The target is the SH2 domain of tyrosine-protein kinase isoform SRK1 from Spongilla lacustris.

Target sequence: WFLGKIKRVEAEKMLNQSFNQVGSFLIRDSETTPGDFSLSVKDQDRVRHYRVRRLEDGSLFVTRRSTFQILHELVDHYKIETDGLCCKLLYPC

Starting antibody Fv, numbered sequentially along each chain: VH: QVQLVESGPGRVKPSQTLSLTCTVSGDSLSDSDYYLNWIRQPAGKELEWIGRIATSGSTKYNPSLKSRVTISVDRSKNEFSLTLNSVTAADTAVYFCGREDFDTWHIYWGQGTLVTVSS VL: AIQMTQSPSTLSASVGDRVTITCRASQDVYIFVAWYQQKPGKAPKLLIYDASKLQSGVPTRFSGSGSGTEFTLTISSLQPDDFASYYCQQDGGTTTFGRGTKVEIK

A model of the two together, with the target as the first chain:
């Protein structure tokens, strides 16, 4: 699910392919902030993009209610709990 | 400028259902990602968090109220709703809705509305 | 659920006094504690977030400190406008508030 340096438009094109379902997702590098990421998720009507930000201690979060040490933990959490996202992370792109 | 306004009946009879609406202005729920919290405070008593709903529809409830509470969102109306079943006098309180953005977890509160449970 | 133990429940003070209010979390919450001021008939107002960061427009006499399980709100020189109730809040899965501290005129 980690695709590195792909742009938002490329992520949307990939996730909008007809074989991708609601809950198809990828993580990519932030275009603007080194060390940050973007989470792109296919929703019913569009691809949604969430910024993965860092706290001062290096912890990662999408919402400040849940923080993680590494991206793998973040992904595992949102596979189980929606917790504010449009849907669970079901299908790695 | 985003504003939150609570509305609903000021009085509810015991054993009935309390229903409140939080109306959001200045923002579209279809294009926004945040939490809406419901919190209540009986006169002269502690704040009690009831639960929250994300604009996406995902919910979390206070375990002590979970069996009686439902929170929902209607994106077409820019509205959030609170339903509390089987009310008693102990449910008399000021009810607040409060917005919490994803990048800040602290709450921006509405003005509150008093609900009295009485015969 | 994480419990927040707030003390004291009531505090009598005079204008100009240094006031300290304490909150203890039942589990490690890192720095994710907020402090609110509430006056009668009004909604709570945010003072401090992330344990120590001052909200915009809040007077600098308010300060916060702590991490892990112990947190304090300090008012360095109490003003007449500061007689109110104060609440801590934490954000661990579910939202919980301290029981509040009422600051009264001595």
């Amino acid at each position: 699910w980690f695709l590195g340096k792909i742009k938002r438009v490329e992520a949307e094109k990939m996730l909008n392919q007809s074989f991708n379902q609601v809950g198809s997702f990828l993580i990519r590098d932030s275009e603007t902030t080194p060390g940050d990421f973007s989470l792109s998720v296919k929703d019913q009507d569009r691809v949604r993009h969430y910024r993965v930000r860092r706290l001062e201690d290096g912890s990662l979060f999408v919402t400040r209610r849940s923080t993680f040490q590494i991206l793998h933990e973040l992904v595992d959490h949102y596979k189980i709990e929606t917790d504010g996202l449009c849907c669970k992370l079901l299908y790695p792109c | 400028q985003v504003q939150l306004v609570e509305s609903g009946p000021g009085r509810v009879k015991p054993s009935q259902t309390l229903s409140l609406t939080c109306t959001v202005s200045g923002d579209s729920l279809s294009d926004s990602d945040y939490y809406l919290n419901w919190i209540r405070q009986p006169a002269g008593k502690e704040l009690e968090w009831i639960g929250r709903i994300a604009t996406s529809g995902s919910t979390k409830y206070n375990p002590s109220l979970k069996s009686r509470v439902t929170i929902s969102v209607d994106r077409s109306k820019n509205e959030f709703s609170l339903t509390l079943n089987s009310v008693t006098a102990a449910d008399t309180a000021v009810y607040f809705c409060g917005r919490e953005d994803f990048d800040t977890w602290h709450i921006y509160w509405g003005q509150g509305t008093l609900v009295t449970v009485s015969s | 659920a994480i419990q927040m133990t707030q003390s004291p429940s009531t505090l009598s003070a005079s204008v100009g006094d240094r006031v300290t209010i304490t909150c203890r979390a039942s589990q490690d919450v890192y720095i994710f504690v907020a402090w609110y001021q509430q006056k009668p008939g009004k909604a709570p107002k945010l003072l401090i977030y992330d344990a120590s960061k001052l909200q915009s427009g809040v007077p600098t006499r308010f300060s916060g400190s702590g991490s892990g399980t112990e947190f304090t709100l300090t008012i360095s020189s109490l003003q007449p406008d500061d007689f109110a109730s104060y609440y801590c809040q934490q954000d661990g899965g579910t939202t919980t508030f301290g029981r509040g501290t009422k600051v009264e005129i001595k």

All structures and effects described here are computed predictions, and real binding may differ.

The first mutant combines H:W105G in the binder's heavy chain with L:Y30K in its light chain. H:W105 rests against R64 of the target, whose residues carry no prefix, and L:Y30 grazes D57. Carrying both substitutions, the modelled complex appears far more stable than the starting one, and this mutant becomes the template for further changes. L:K30 forms a salt bridge with D57 and lies against L55, while H:D33 gains a hydrogen bond to Y50. The new charge pair may help, as may the room left by tryptophan, but their shares cannot be separated.

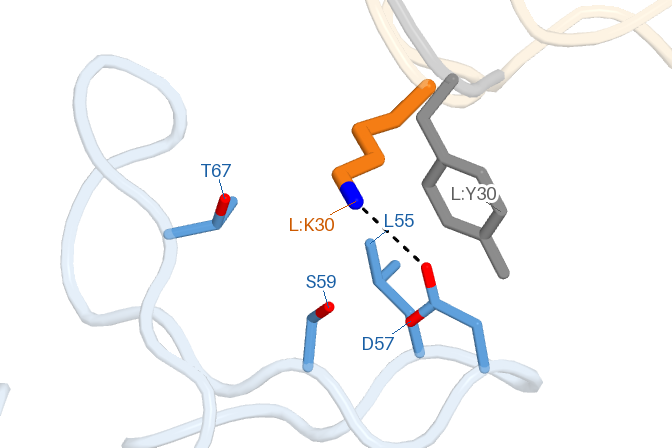
L:Y30K near L55, D57, S59 and T67, with the old side chain overlaid in gray, the new one in orange and target residues in blue. In every panel, a dashed line is a polar contact in that particular model; only those that persist from model to model count as bonds in the text.

H:R52W replaces an arginine that pairs with D83 but sits against the like-charged R65, and L:F32E replaces a ring touching L55, F61, R64 and T67. When introduced together, they have essentially no effect on predicted binding, and the template stays. H:W52 contacts D83 and G84, whereas L:E32 hardly reaches the target. Relief of charge repulsion may offset the lost ring contacts.

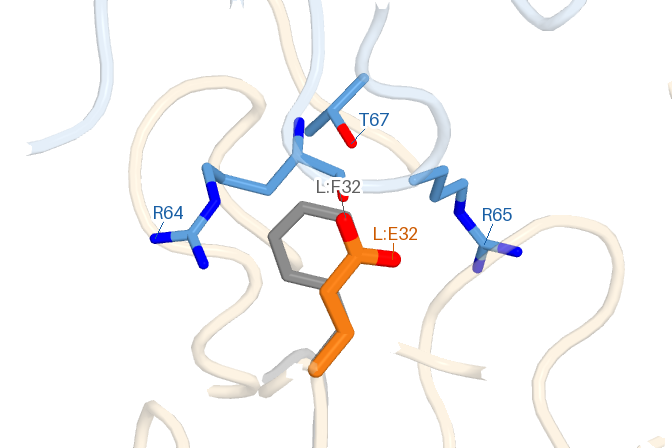
L:F32E with target residues R64, R65 and T67.

Consider H:D33E with H:S56Y. H:D33 hydrogen-bonds to Y50, and H:S56 to the backbone of G84 and L85. Relative to the template, predicted affinity is lowered. H:E33 keeps Y50 and adds a salt bridge to R48, while H:Y56 trades the backbone bonds for one to R48. The new partners probably do not repay the loss of serine's close fit to the loop.

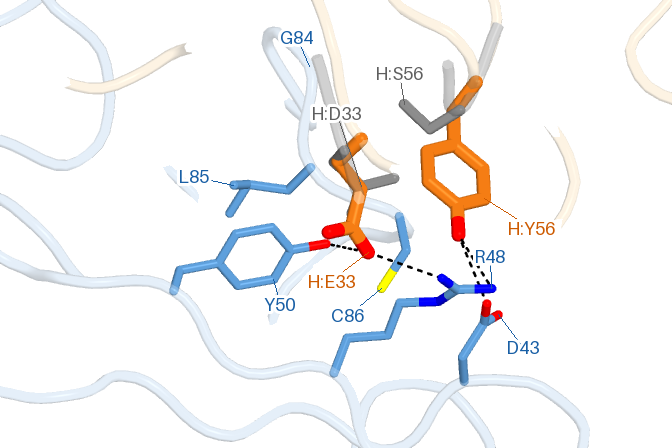
H:S56Y and H:D33E among target residues R48, Y50, G84, L85 and C86.

H:G105R and L:G92D put charged side chains on two glycines, both just brushing R64 and the latter also R65. With this pair, the predicted complex appears far less stable than the template. No reliable binding arrangement emerges, so contacts cannot explain the result, although an arginine near R64 could bring both crowding and repulsion.

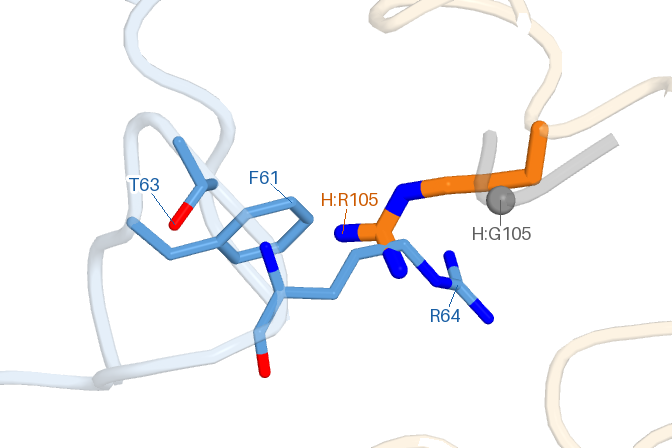
H:G105R superimposed on the template's pose, beside target residues F61, T63 and R64.

H:A54M enlarges a residue lying against G84, and L:D91A removes a carboxylate paired with R64. Together they are predicted to impair binding. Methionine finds no partner beyond G84, and alanine scarcely meets R64. Losing an acidic partner for this arginine is a plausible cost, though the extra bulk at H:54 may contribute.

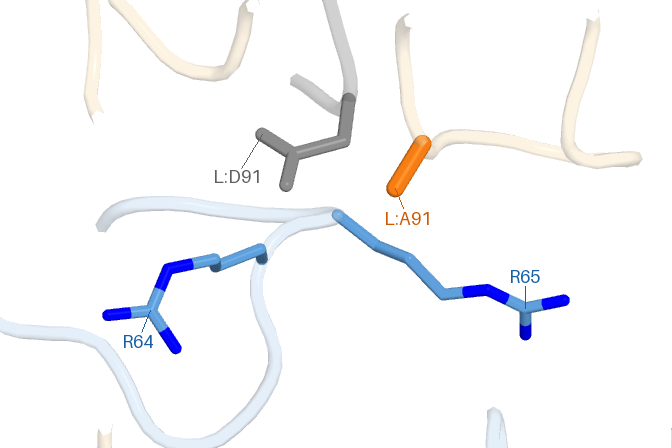
L:D91A with target residues R64 and R65.

Take L:V33D with L:D50E. The valine only skims R64, whereas L:D50 forms salt bridges with both R53 and R64. Computed affinity falls below that of the template. L:D33 makes no lasting contact, and L:E50 holds R64 but releases R53. Keeping the charge may be insufficient when side-chain length determines whether an acid can serve both arginines.

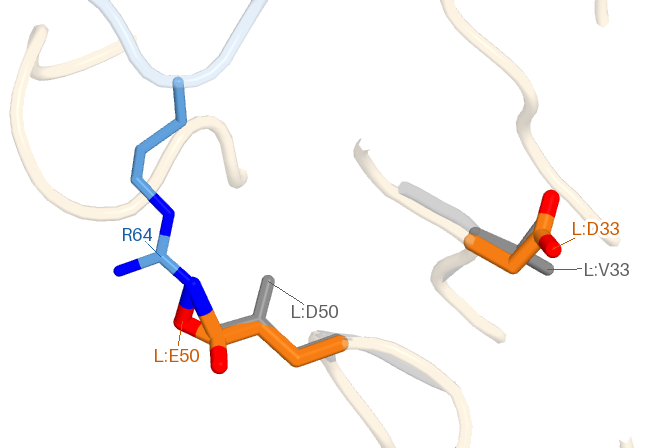
L:D50E and L:V33D with target residue R64.

H:T104E alters a residue whose backbone hydrogen-bonds to R64, while L:F32W enlarges the ring set among L55, F61, R64 and T67. The modelled complex appears much less stable than the template. H:E104 gains a salt bridge to R53 as L:D50 loses its own, and L:W32 keeps the ring's partners except T67. The new acid may merely displace an existing one, and the indole may fit less well.

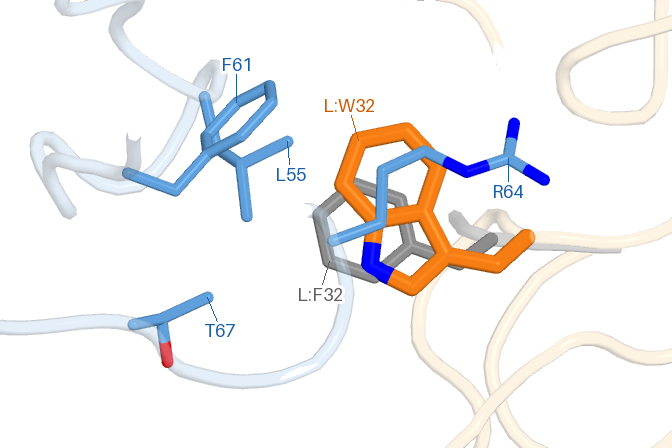
L:F32W among target residues L55, F61, R64 and T67.

H:S56K removes the hydroxyl bonded to G84 and L85, and H:D103L removes an acid that pairs with R51 and leans on R53. Introduced into the template, they weaken predicted binding. H:K56 reaches D43 but approaches the positive R48 and gives up serine's hydrogen bonds. H:L103 retains its backbone bonds to R53 and R64 without the R51 salt bridge. Either loss of polar contacts could account for the decline.

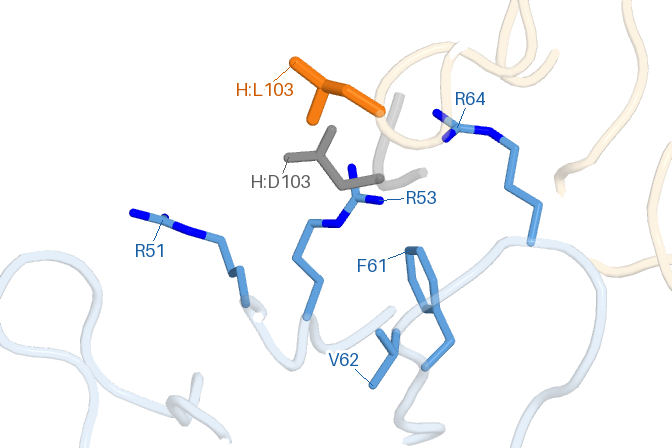
H:D103L with target residues R51, R53, F61, V62 and R64.

Now consider H:R52Y and L:G92Q, at the arginine between R65 and D83 and the glycine bordering R64 and R65. Expected affinity is neither clearly raised nor lowered, so the template is retained. Tyrosine stays against R65 without the D83 salt bridge, and glutamine bonds to the R64 backbone and touches R65. Losses elsewhere, including the pairing of H:D31 with R46, may cancel the gains.

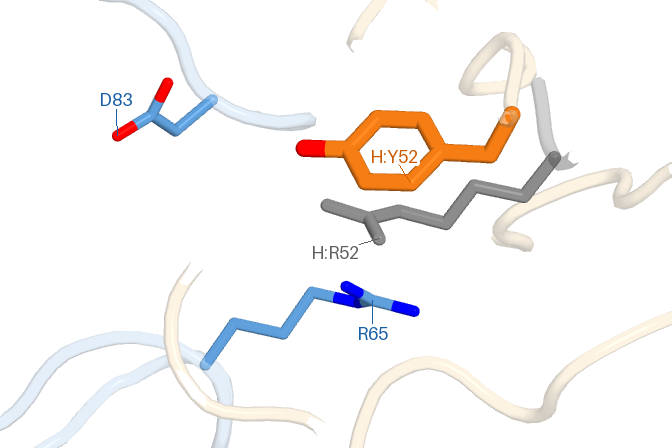
H:R52Y with target residues R65 and D83.

L:K30Y restores the original tyrosine where lysine contacts L55 and D57, and L:D91T replaces an acid paired with R64. Carrying these, the complex is predicted to be less stable than the template. L:Y30 offers D57 only a hydrogen bond, and L:T91 keeps only its backbone bond to R65. Each position surrenders a salt bridge, which probably explains the difference.

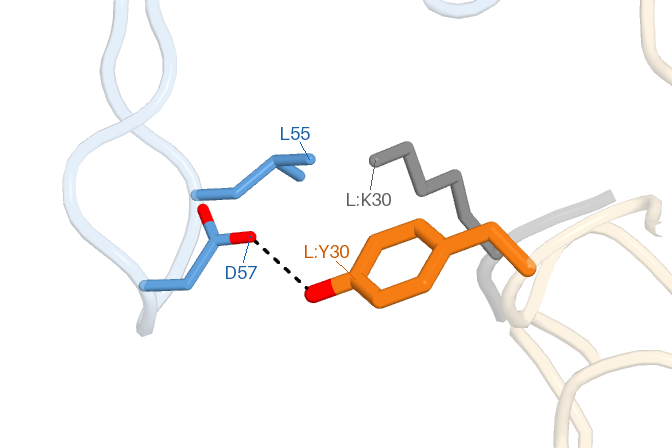
L:K30Y with target residues L55 and D57.

H:Y35Q and L:F32N exchange aromatic rings for amides. H:Y35 lies against T63 and R65 and hydrogen-bonds to T63 and the D83 backbone, while L:F32 covers the patch around L55 and F61. In combination they severely impair predicted binding. The binder cannot be placed with confidence, leaving its new contacts unknown. Small polar groups presumably cannot replace the broad packing surfaces of both rings.

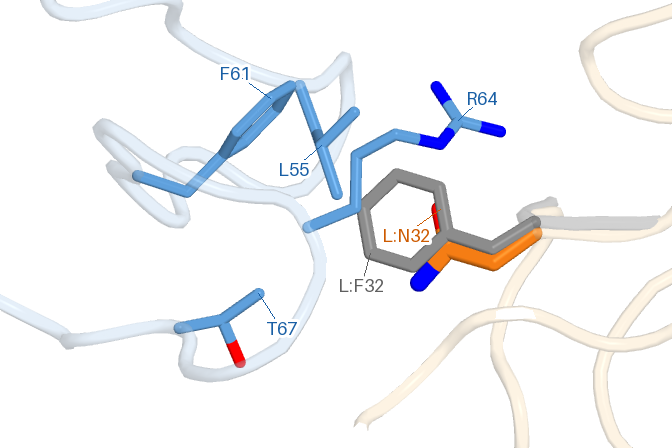
L:F32N superimposed on the template's pose, among target residues L55, F61, R64 and T67.

In another mutant, H:G105W returns tryptophan to the edge of R64, and L:F32Q removes the ring from L55, F61, R64 and T67. Relative to the template, modelled affinity is lowered. The tryptophan finds no steady partner, and glutamine makes only a hydrogen bond to the R64 backbone. Lost packing may matter, but L:F32E was tolerated alongside H:R52W, so bulk at H:105 is also suspect.

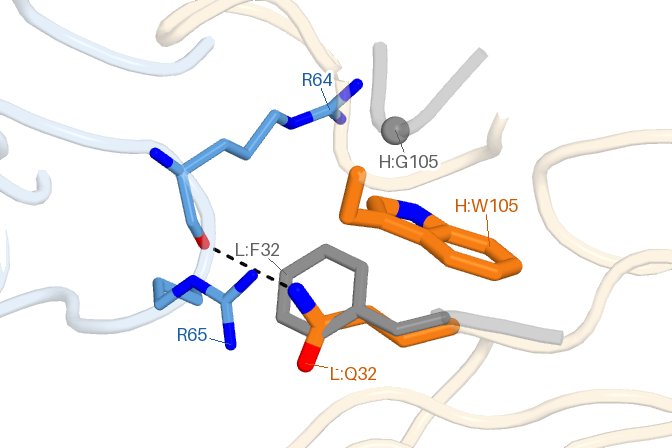
L:F32Q and H:G105W with target residues R64 and R65.

H:S58I replaces a serine bonded to the G84 backbone, and H:D103T replaces the acidic partner of R51. With both, the computed complex appears far less stable than the template. Isoleucine touches G84 without a hydrogen bond, threonine stays against R53 without pairing to R51, and H:S56 loses its bond to L85. As with H:D103L, the missing carboxylate is a likely cost, perhaps compounded by a branched side chain against the loop.

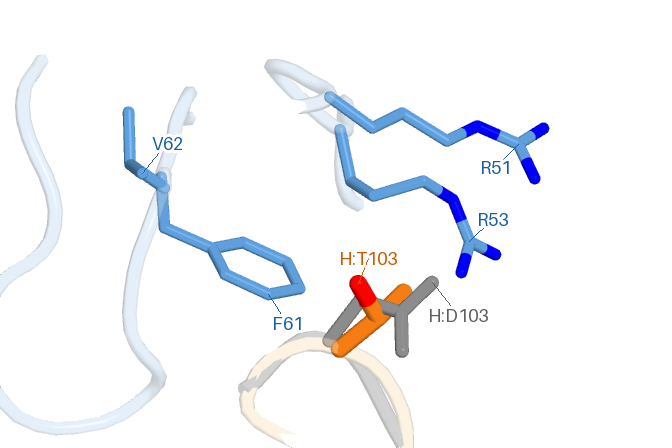
H:D103T with target residues R51, R53, F61 and V62.

H:R52T shortens the arginine that contacts D83 and R65, and L:G92H adds a ring where glycine barely meets R64 and R65. Together they greatly improve predicted binding, and this mutant becomes the template. H:T52 has little contact with R65, while L:H92 hydrogen-bonds to the R64 backbone and rests on S66. The gain comes despite loss of the salt bridge between L:K30 and D57, and despite H:K60 now approaching R65.

The earlier pairing of H:R52Y with L:G92Q also removed the arginine's charge and added this backbone bond, without a net gain. The difference may therefore lie in threonine's small size, histidine's shape, or both.

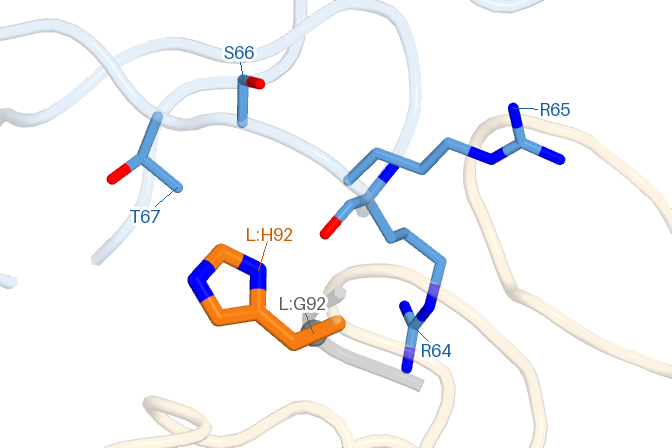
L:G92H beside target residues R64, R65, S66 and T67.

Consider H:S32H with H:S58P. In the new template these serines only graze R48 and G84, respectively. Predicted affinity is raised, and both substitutions join the template. Histidine remains at the fringe of R48 and proline just reaches T82; elsewhere H:Y35 settles against D83 and L:H92 leaves S66. These contacts do not readily explain the gain, although proline might steady its loop.

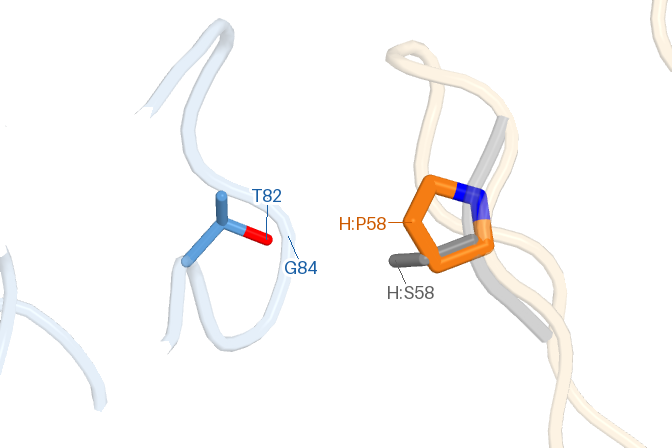
H:S58P with target residues T82 and G84.

H:A54Y and H:G105Q enlarge two small residues, the alanine against G84 and the glycine near R64. Carrying them, the predicted complex appears far less stable than the template. H:Y54 touches G84 and hydrogen-bonds to R65, while H:Q105 has no consistent partner. H:Y35 loses its hydrogen bonds to T63 and D83, suggesting that added bulk disturbs an established network.

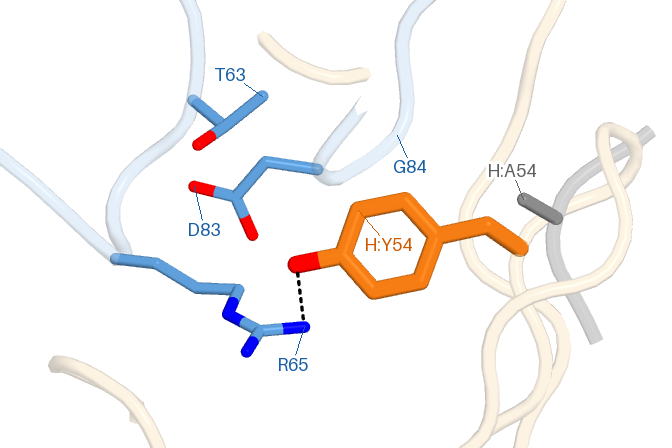
H:A54Y among target residues T63, R65, D83 and G84.

H:S56Y again replaces the serine bonded to G84 and L85, this time with H:T104S, at a residue whose backbone bonds to R64. The pair is predicted to impair binding greatly. H:S104 preserves its bond, whereas H:Y56 turns to R48 and C86 and abandons the loop backbone. Both mutants containing H:Y56 lose those bonds, which points to tyrosine as the likelier cause.

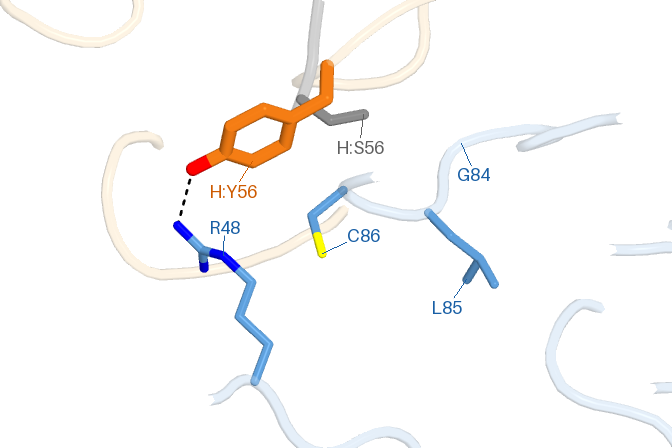
H:S56Y with target residues R48, G84, L85 and C86.

The best design overall carries H:S32H, H:R52T, H:S58P, H:W105G, L:Y30K and L:G92H. Its interface is modelled with confidence, and it is predicted to bind far better than the starting Fv.

Final sequence: VH: QVQLVESGPGRVKPSQTLSLTCTVSGDSLSDHDYYLNWIRQPAGKELEWIGTIATSGPTKYNPSLKSRVTISVDRSKNEFSLTLNSVTAADTAVYFCGREDFDTGHIYWGQGTLVTVSS VL: AIQMTQSPSTLSASVGDRVTITCRASQDVKIFVAWYQQKPGKAPKLLIYDASKLQSGVPTRFSGSGSGTEFTLTISSLQPDDFASYYCQQDHGTTTFGRGTKVEIK

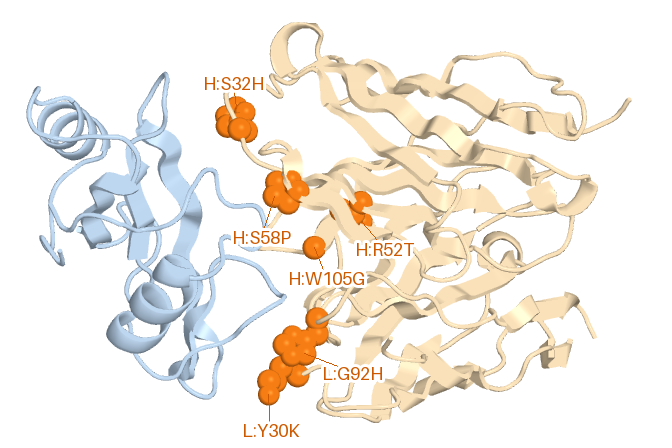
The final complex, with the target in pale blue, the binder in pale orange and side chains that differ from the start as orange spheres.

Against this arginine-rich surface, the predictions favor well-placed aspartates: H:D31 for R46, H:D103 for R51, L:D50 for R53 and R64, and L:D91 for R64. Aromatic rings supply the packing, with H:Y35 against T63, R65 and D83, H:F102 against Y50, T63, G84 and L85, and L:F32 against L55, F61, R64 and T67. The target's backbone is met by hydrogen bonds from serine at H:56 and histidine at L:92.

The favored design also keeps several side chains compact, with threonine at H:52, alanine at H:54, proline at H:58 and glycine at H:105. Because substitutions came in pairs, each individual preference remains an inference. Taken together, the predictions advise against bulk at H:54, H:56 or H:105, against removing or lengthening the paired aspartates, and against replacing H:Y35 and L:F32 together with polar groups. They give little reason to pursue a new salt bridge at the expense of existing hydrogen bonds or packing.